# Tuning a minibinder against a MarR regulator, side chain by side chain

The target is a MarR DNA-binding transcription regulator from Lactobacillaceae: MDKKIEILRFLIKSCERESLYVFNNLLKDLELTSNQVEAITILNSYGAMSVKELGNLLICEKKSPSRLVQSLIKKKLLIKKVDKTDKRVSLIELTAQGKKLIPEINAANEKFNRIIEKKIHNSNQVDELIDILQEYLGGTDSLSKIHRRYDIDK

The starting design is a 68-residue minibinder: VSEAELAGLPPAEREEARHLQRKLAKLKRYLRHVEAEATPGSPDDAEEIRRLRRRIEDTRREIREILQ

Folding the sequences together gives this model.
């Protein structure tokens, strides 16, 4: 086995694990998981949407986001409502309580980005890494979700 | 919406307009993917596209109302 490929696989795995540790520590006082924060962020960014539409955008969830949505409804951070132009459609939306968390979530995200920037402070290296990781994720649903949310090519 | 138009707004309205502009860009990007992935002739996919286009138009209207 090529030892370099094995090293690469474990470096990628370690980056994900260590990143979650850092981010979860930044979220500690909010009493939210990183998955819950992603859902809140999407709903703030895109507005009210169906559970299916949320699932099409969530990177963190491979299965239906119904459990994630219910957990946030129980915390009174999301509500369900009926689409006023099509009453057969159920939408989920941030509550006022959910919107109040956005500044703190943004601060945690910004602080996390600063931590990464201090480790990889050459922007050309960041661009090169993005290109490599996109090749690695080629043909996956995860890359499709990233492209739905971000314009990487520009 | 130009920076000149935004600069003429009170700070709270300026921030809301910027938020709506970002939302509009995200909805447009999502619409492009939904359209590319849709099954031709599917009523469910057609209805999803129609709802998403309506959300885009509603967002445009909200921006215009702030700038008025």
């Amino acid at each position: 086995m090529d030892k370099k490929i094995e090293i690469l696989r474990f470096l990628i795995k370690s980056c994900e694990r260590e990143s979650l540790y850092v981010f979860n520590n930044l979220l500690k006082d909010l009493e939210l998981t990183s998955n819950q924060v992603e859902a809140i962020t999407i709903l703030n960014s895109y507005g009210a949407m169906s559970v299916k539409e949320l699932g099409n955008l969530l990177i963190c969830e491979k299965k239906s986001p119904s459990r994630l949505v219910q957990s946030l409804i129980k915390k009174k951070l999301l509500i369900k409502k009926v689409d006023k132009t099509d009453k057969r459609v159920s939408l989920i939306e941030l509550t006022a309580q959910g919107k109040k968390l956005i500044p703190e979530i943004n601060a945690a995200n910004e602080k996390f980005n600063r931590i990464i920037e201090k480790k990889i402070h050459n922007s050309n290296q960041v661009d090169e890494l993005i290109d490599i990781l996109q090749e690695y994720l080629g043909g996956t649903d995860s890359l499709s979700k990233i492209h739905r949310r971000y314009d990487i090519d520009k | 919406v130009s920076e000149a138009e935004l600069a003429g707004l009170p700070p709270a309205e300026r921030e809301e307009a910027r938020h709506l502009q970002r939302k509009l860009a995200k909805l447009k990007r999502y619409l492009r993917h939904v359209e590319a992935e849709a099954t031709p002739g599917s009523p469910d996919d057609a209805e999803e596209i129609r709802r998403l286009r309506r959300r885009i138009e509603d967002t445009r209207r909200e921006i215009r109302e702030i700038l008025q």

The site brings together three parts of the target. One runs from Asn44 to Leu57 and includes the aromatic Tyr46 and acidic Glu53. Another is a loop carrying Asp83, Thr85 and Asp86. The third, from His147 to Asp153, is the end of a helix and its acidic tail. The binder's second helix lies against Tyr46 and the tail, while its third faces Glu53 and the loop.

All structures and effects on binding described here come from calculation, not experiment. Each mutant is built on the running best and compared with it.

## 1. Arg29Ala

Arg29Ala is predicted to be neutral. In the binder's second helix, Arg29 hydrogen-bonds to the backbone of target His147 and Tyr150, whereas alanine only grazes Asp151. Neighbors may make up the loss: binder Lys26 gains a hydrogen bond to the backbone of target Arg149, and binder Arg32 forms a salt bridge with Asp151. The starting design remains the running best.

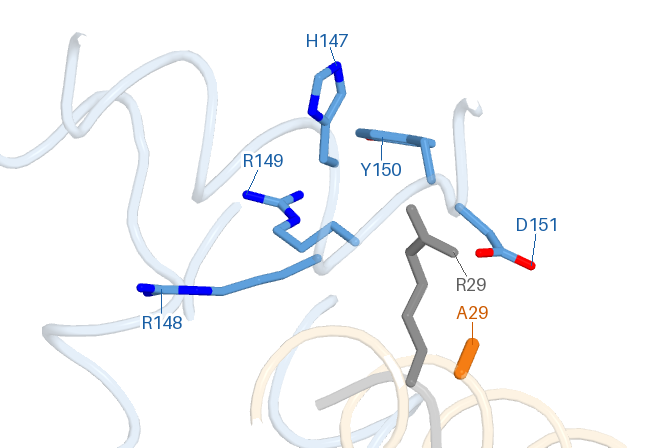
Arg29Ala beside target His147 through Asp151, with the old side chain in gray, the new one in orange and target residues in blue. Each close-up shows one of several predicted models, with close polar atoms joined by dashes; some don't hold up in repeat predictions, and the text doesn't count them.

## 2. Lys26Leu

With Lys26Leu, predicted affinity increases. Both side chains rest against target Ser45 and Tyr46 from the second helix, so the partners are unchanged. Leucine plausibly suits the tyrosine ring better because it offers a nonpolar surface with no charge to keep hydrated. This mutant becomes the running best.

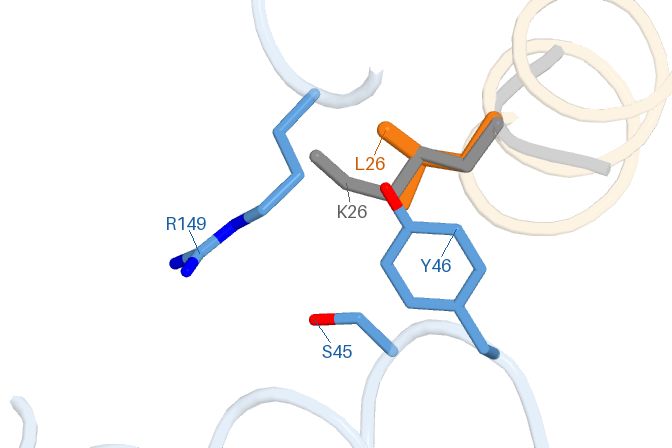
Lys26Leu with target Ser45, Tyr46 and Arg149.

## 3. Tyr30Trp

The calculation favors Tyr30Trp. One helical turn beyond Leu26, the binder's tyrosine leans on target Leu57. Tryptophan keeps that contact and also reaches Tyr46, Met49, Glu53 and Arg148, suggesting that its larger ring better fills the space between two parts of the site. Binder Arg55 loses a hydrogen bond to the backbone of target Ala48, but binder Glu48 no longer sits close to the like-charged Glu53. Trp30 is carried forward.

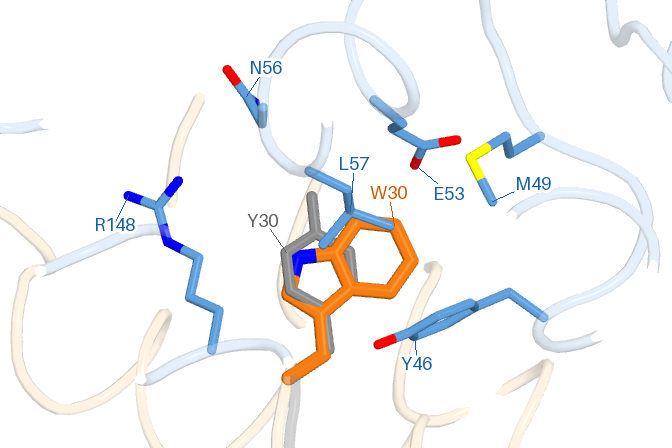
Tyr30Trp among target Tyr46, Met49, Glu53, Asn56, Leu57 and Arg148.

## 4. Leu27Val and Arg29Met

Together, Leu27Val and Arg29Met rank far worse and are dropped. In the running best, Leu27 only brushes target Tyr46, while Arg29 now adds salt bridges with Asp151 and Asp153 to its backbone hydrogen bonds. The mutant cannot be placed reliably on the target. Losing arginine's polar contacts may contribute, as may valine's poor fit to helices, but the two effects cannot be separated.

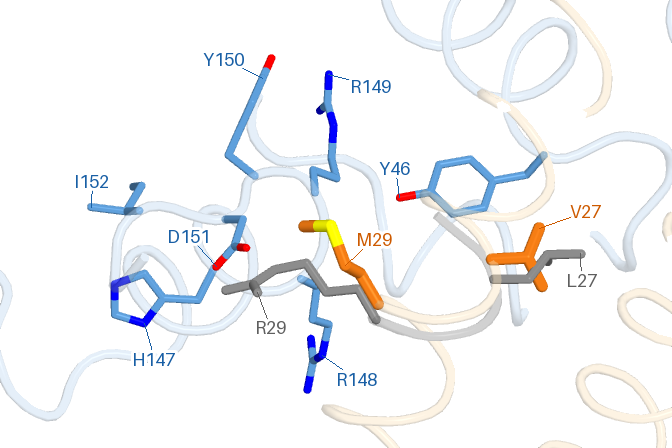
Leu27Val and Arg29Met with target Tyr46 and His147 through Ile152.

## 5. Arg54Asn

Arg54Asn leaves predicted affinity about the same. From the binder's third helix, Arg54 touches and hydrogen-bonds to target Thr85, while the shorter asparagine finds no consistent partner. That contact appears to add little, and the running best stands.

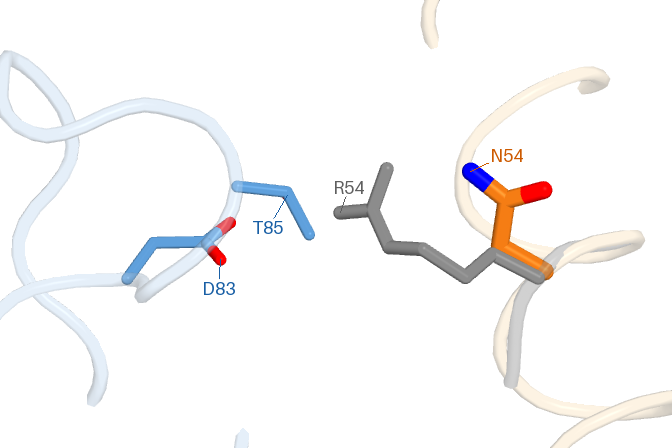
Arg54Asn near target Asp83 and Thr85.

## 6. Arg29Lys

The predicted effect of Arg29Lys is negative. Lysine retains the salt bridge to target Asp151 but loses the one to Asp153, along with the backbone hydrogen bonds to His147 and Tyr150. Charge alone seems not to replace arginine's branched hydrogen-bonding tip. Alanine may have been tolerated earlier because that design still had Lys26 to help compensate. Arg29 stays.

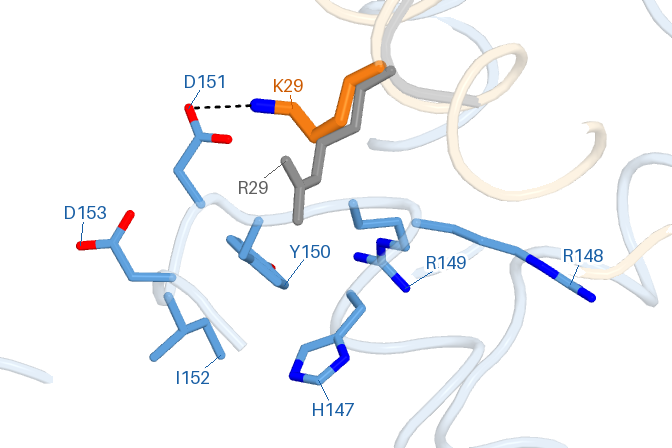
Arg29Lys alongside target His147 through Asp153.

## 7. Arg54Leu

Arg54Leu ranks level with the running best and is not kept. Leucine cannot hydrogen-bond to target Thr85 and hardly reaches it, again suggesting that the interface does not depend on this position.

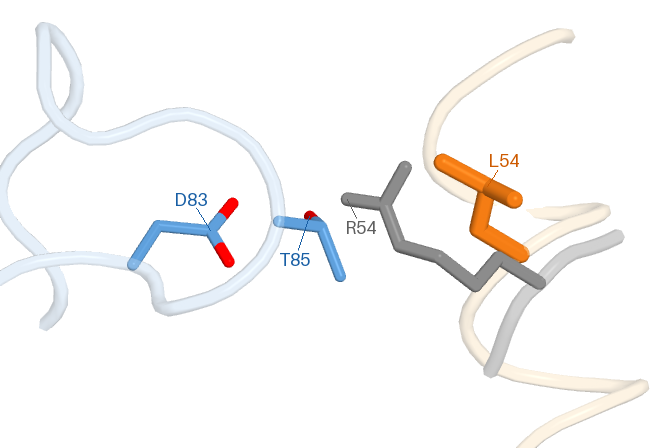
Arg54Leu facing target Asp83 and Thr85.

## 8. Arg55Leu

Arg55Leu is strongly disfavored by the calculation. Arg55, also in the third helix, lies against target Met49 and forms a salt bridge with Glu53. Leucine gives up both for a glancing contact with Ala48. Unlike its neighbor at 54, this arginine seems to put its length and charge to good use, and it is retained.

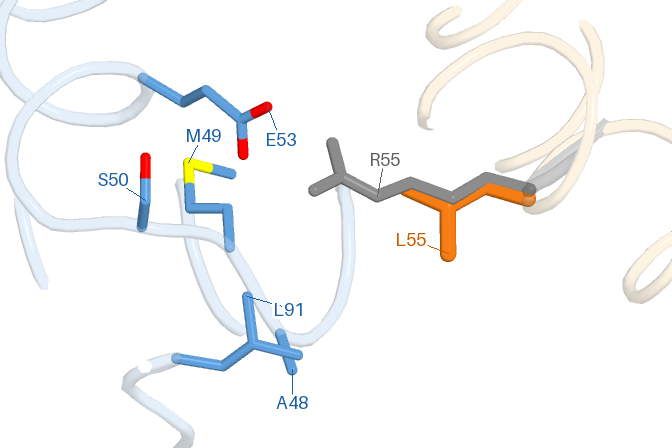
Arg55Leu with target Ala48, Met49, Ser50, Glu53 and Leu91.

## 9. Arg51Tyr and Arg55Val

Predicted affinity decreases sharply when Arg51Tyr is combined with Arg55Val. Both binder arginines form salt bridges with target Glu53, which neither replacement can do. That loss is a likely cause, although the mutant has no dependable modelled position and neither substitution is tested alone. The pair is set aside.

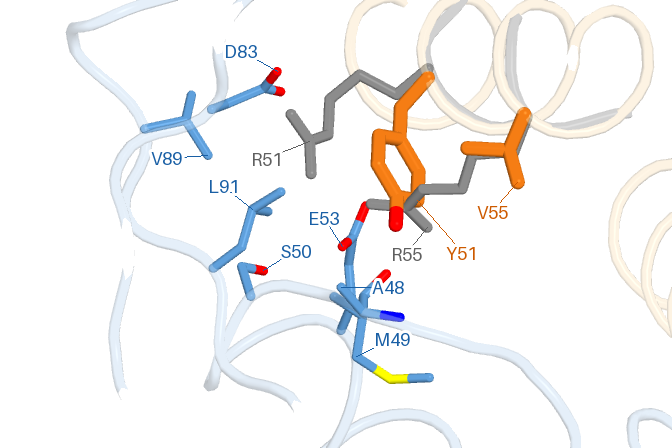
Arg51Tyr and Arg55Val laid onto the earlier design's pose, near target Met49, Glu53, Asp83 and Val89.

## 10. Arg54Glu

Arg54Glu has essentially no predicted effect. Despite the reversed charge, glutamate touches and hydrogen-bonds to target Thr85 as arginine does, since a threonine can both donate and accept hydrogen bonds. The running best is unchanged.

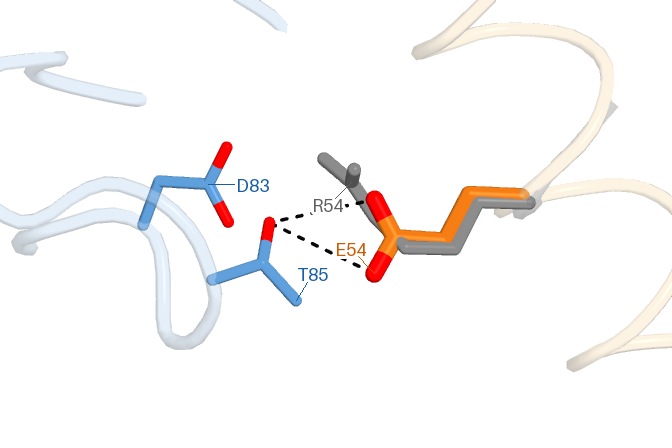
Arg54Glu beside target Asp83 and Thr85.

## 11. Arg55Asp

Arg55Asp is predicted to be deleterious and is discarded. Aspartate loses the contacts with target Met49 and Glu53 and only skims Ala48, consistent with a preference for a long, positive side chain. The contacts do not explain why the penalty is milder than leucine's.

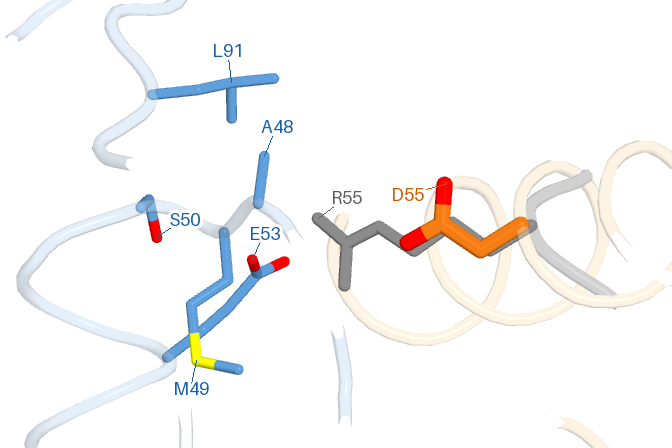
Arg55Asp with target Ala48, Met49, Ser50, Glu53 and Leu91.

## 12. Arg54Met

The calculation is indifferent to Arg54Met. Methionine trades the hydrogen bond to target Thr85 for a faint touch, much as leucine does. The running best keeps its arginine.

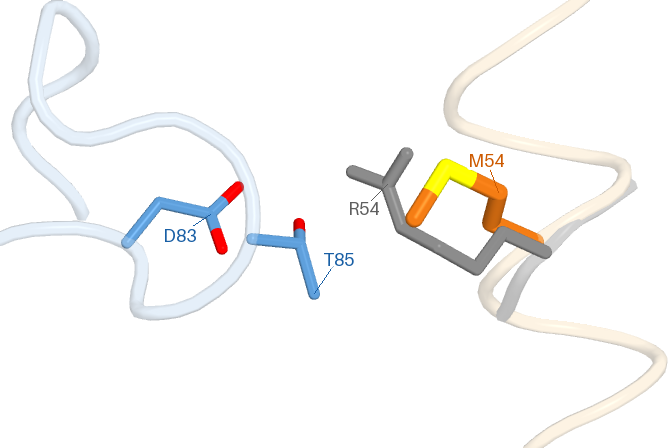
Arg54Met near target Asp83 and Thr85.

## 13. Arg51His

Arg51His has a large negative predicted effect. The salt bridge from the third helix to target Glu53 disappears, leaving marginal contacts with Glu53 and Val89. Histidine is shorter and mostly uncharged at neutral pH, which probably makes it a poor partner for this acid. Arg51 appears to matter even with Arg55 present, and it stays.

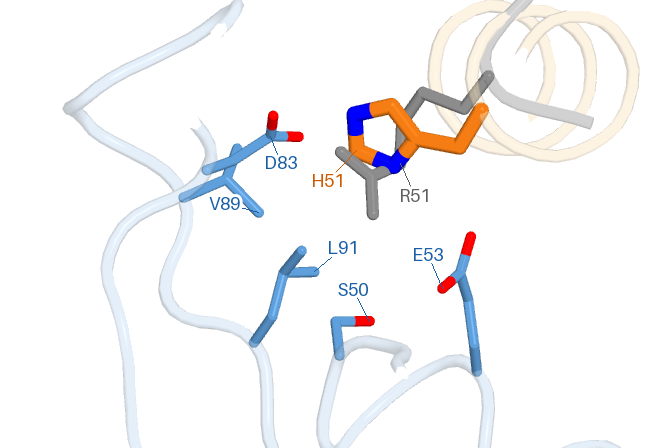
Arg51His among target Ser50, Glu53, Asp83, Val89 and Leu91.

## 14. Arg29Tyr

Arg29Tyr ranks far worse and is not carried forward. No trustworthy bound arrangement emerges, so the new contacts are unknown. Tyrosine cannot reproduce arginine's salt bridges to target Asp151 and Asp153, and its rigid ring may be hard to accommodate where a small alanine fits.

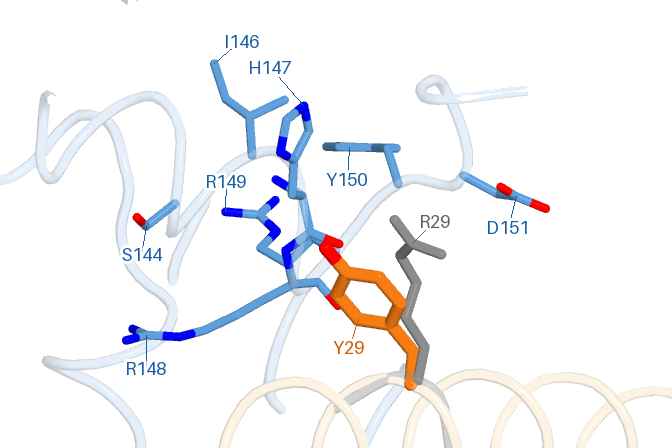
Arg29Tyr laid onto the earlier design's pose, beside target Ser144 and Ile146 through Asp151.

## 15. Lys23Arg and Glu48Met

The combination of Lys23Arg and Glu48Met is predicted to be beneficial. In the second helix, Lys23 simply rests on target Tyr46. Arginine spreads across Ser45, Tyr46 and Gly47 and hydrogen-bonds to the backbone of Asn44 and Ser45, at the end of a target helix. In the third helix, Glu48 scarcely meets target Asn56, whereas methionine settles against Asn56 and Glu53 without bringing a negative charge.

Elsewhere, binder Trp30 gains a hydrogen bond to Asn56, and binder Arg55 exchanges its Met49 contact for a hydrogen bond to the Tyr46 backbone. Either substitution or both could account for the gain, and both enter the running best.

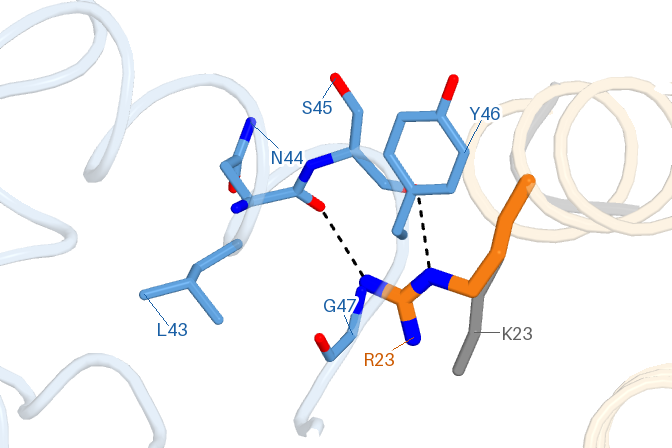
Lys23Arg with target Leu43 through Gly47.

## 16. Arg54Glu

On the updated running best, Arg54Glu is again predicted to be neutral. Here Arg54 has a salt bridge to target Asp83, so glutamate puts like charges together while keeping the Thr85 hydrogen bond. Even this makes little difference, perhaps because water screens the charges. The substitution is not adopted.

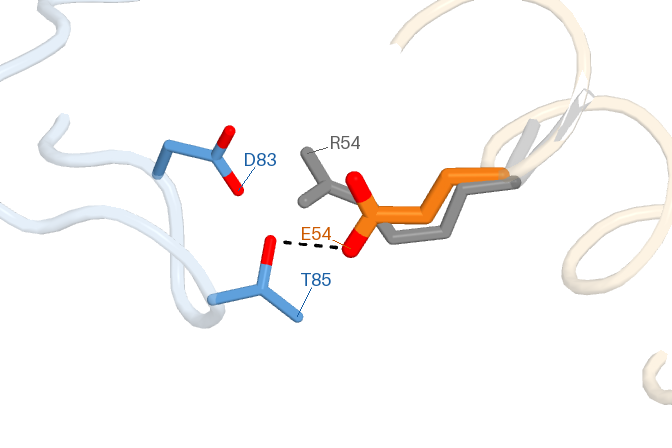
Arg54Glu facing target Asp83 and Thr85.

## 17. Arg23Tyr and Glu37Ile

The calculation strongly disfavors Arg23Tyr with Glu37Ile. These second-helix substitutions remove the arginine that bonds to the backbone of target Asn44 and Ser45, and the glutamate that pairs with target Arg148. The mutant's placement is too uncertain to read contacts from, and either loss could be responsible. Neither substitution is kept.

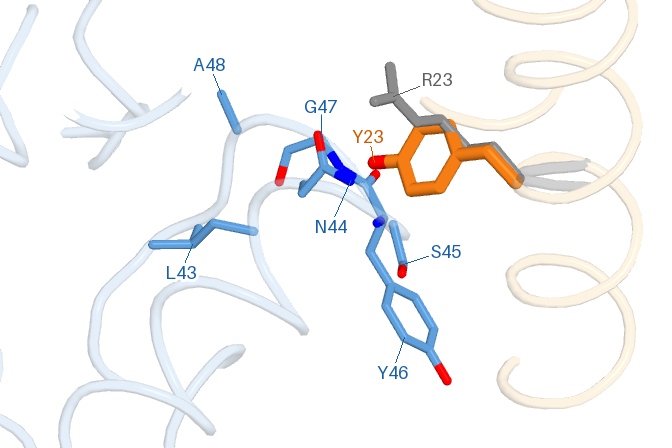
Arg23Tyr laid onto the earlier design's pose, with target Leu43 through Ala48.

## 18. Arg54Pro

Arg54Pro ranks about the same as the running best, which stands. Proline gives up the bonds to target Asp83 and Thr85, and binder Arg55 loses its hydrogen bond to the Tyr46 backbone. Proline usually disrupts helices too, and the contacts do not explain why it is tolerated here.

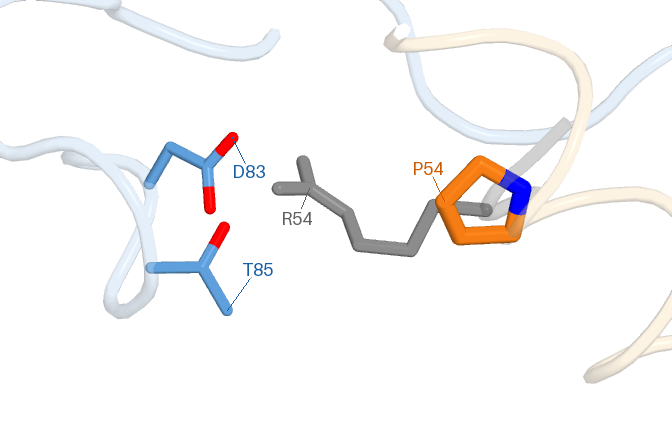
Arg54Pro near target Asp83 and Thr85.

## 19. His33Ser

Predicted affinity holds steady with His33Ser. From the second helix, His33 lies against target His147 and Arg148 and hydrogen-bonds to the His147 backbone. Serine bonds to Arg148 instead, while binder Glu37 gains a hydrogen bond to target Ser144. The exchange appears roughly even, and His33 remains.

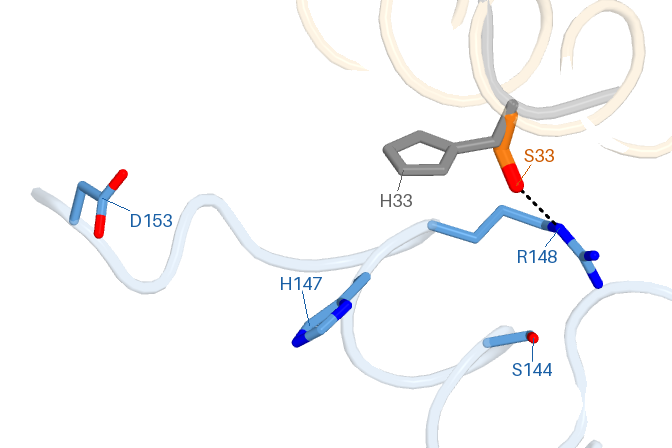
His33Ser with target Ser144, His147, Arg148 and Asp153.

## What this target wants from a binder

The best design overall is mutant 15, which carries Lys23Arg, Lys26Leu, Tyr30Trp and Glu48Met: VSEAELAGLPPAEREEARHLQRRLALLKRWLRHVEAEATPGSPDDAEMIRRLRRRIEDTRREIREILQ

It ranks far better than the starting design, and its interface is predicted with confidence.

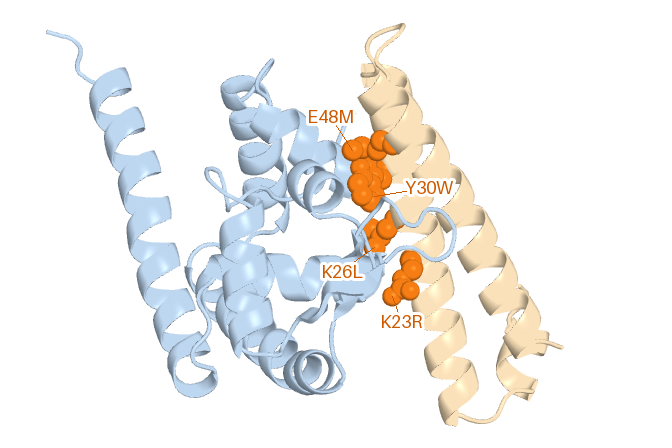
The whole final complex, with the target in pale blue, the binder in pale orange and side chains that differ from the start as orange spheres.

Around target Tyr46, the predictions favor nonpolar packing from the binder's second helix: leucine at 26 and a broad tryptophan at 30. They also favor arginine at 23, bonded to the target backbone, together with methionine at 48, against target Glu53 and Asn56, though that gain is shown only for the pair.

Facing the target's acids, the predictions favor arginine at binder positions 51 and 55 for Glu53, and at 29 for Asp151, Asp153 and the nearby backbone, at least once Leu26 and Trp30 are present. Binder Glu37 complements target Arg148, but its contribution is never isolated. Position 33 accepts serine, and position 54 accepts every replacement tried, so a modelled salt bridge need not be an important one.

The changes to avoid, by these calculations, are shorter uncharged side chains at 51 or 55, aspartate at 55, and lysine or tyrosine at 29, along with the pairings of Val27 with Met29 and Tyr23 with Ile37.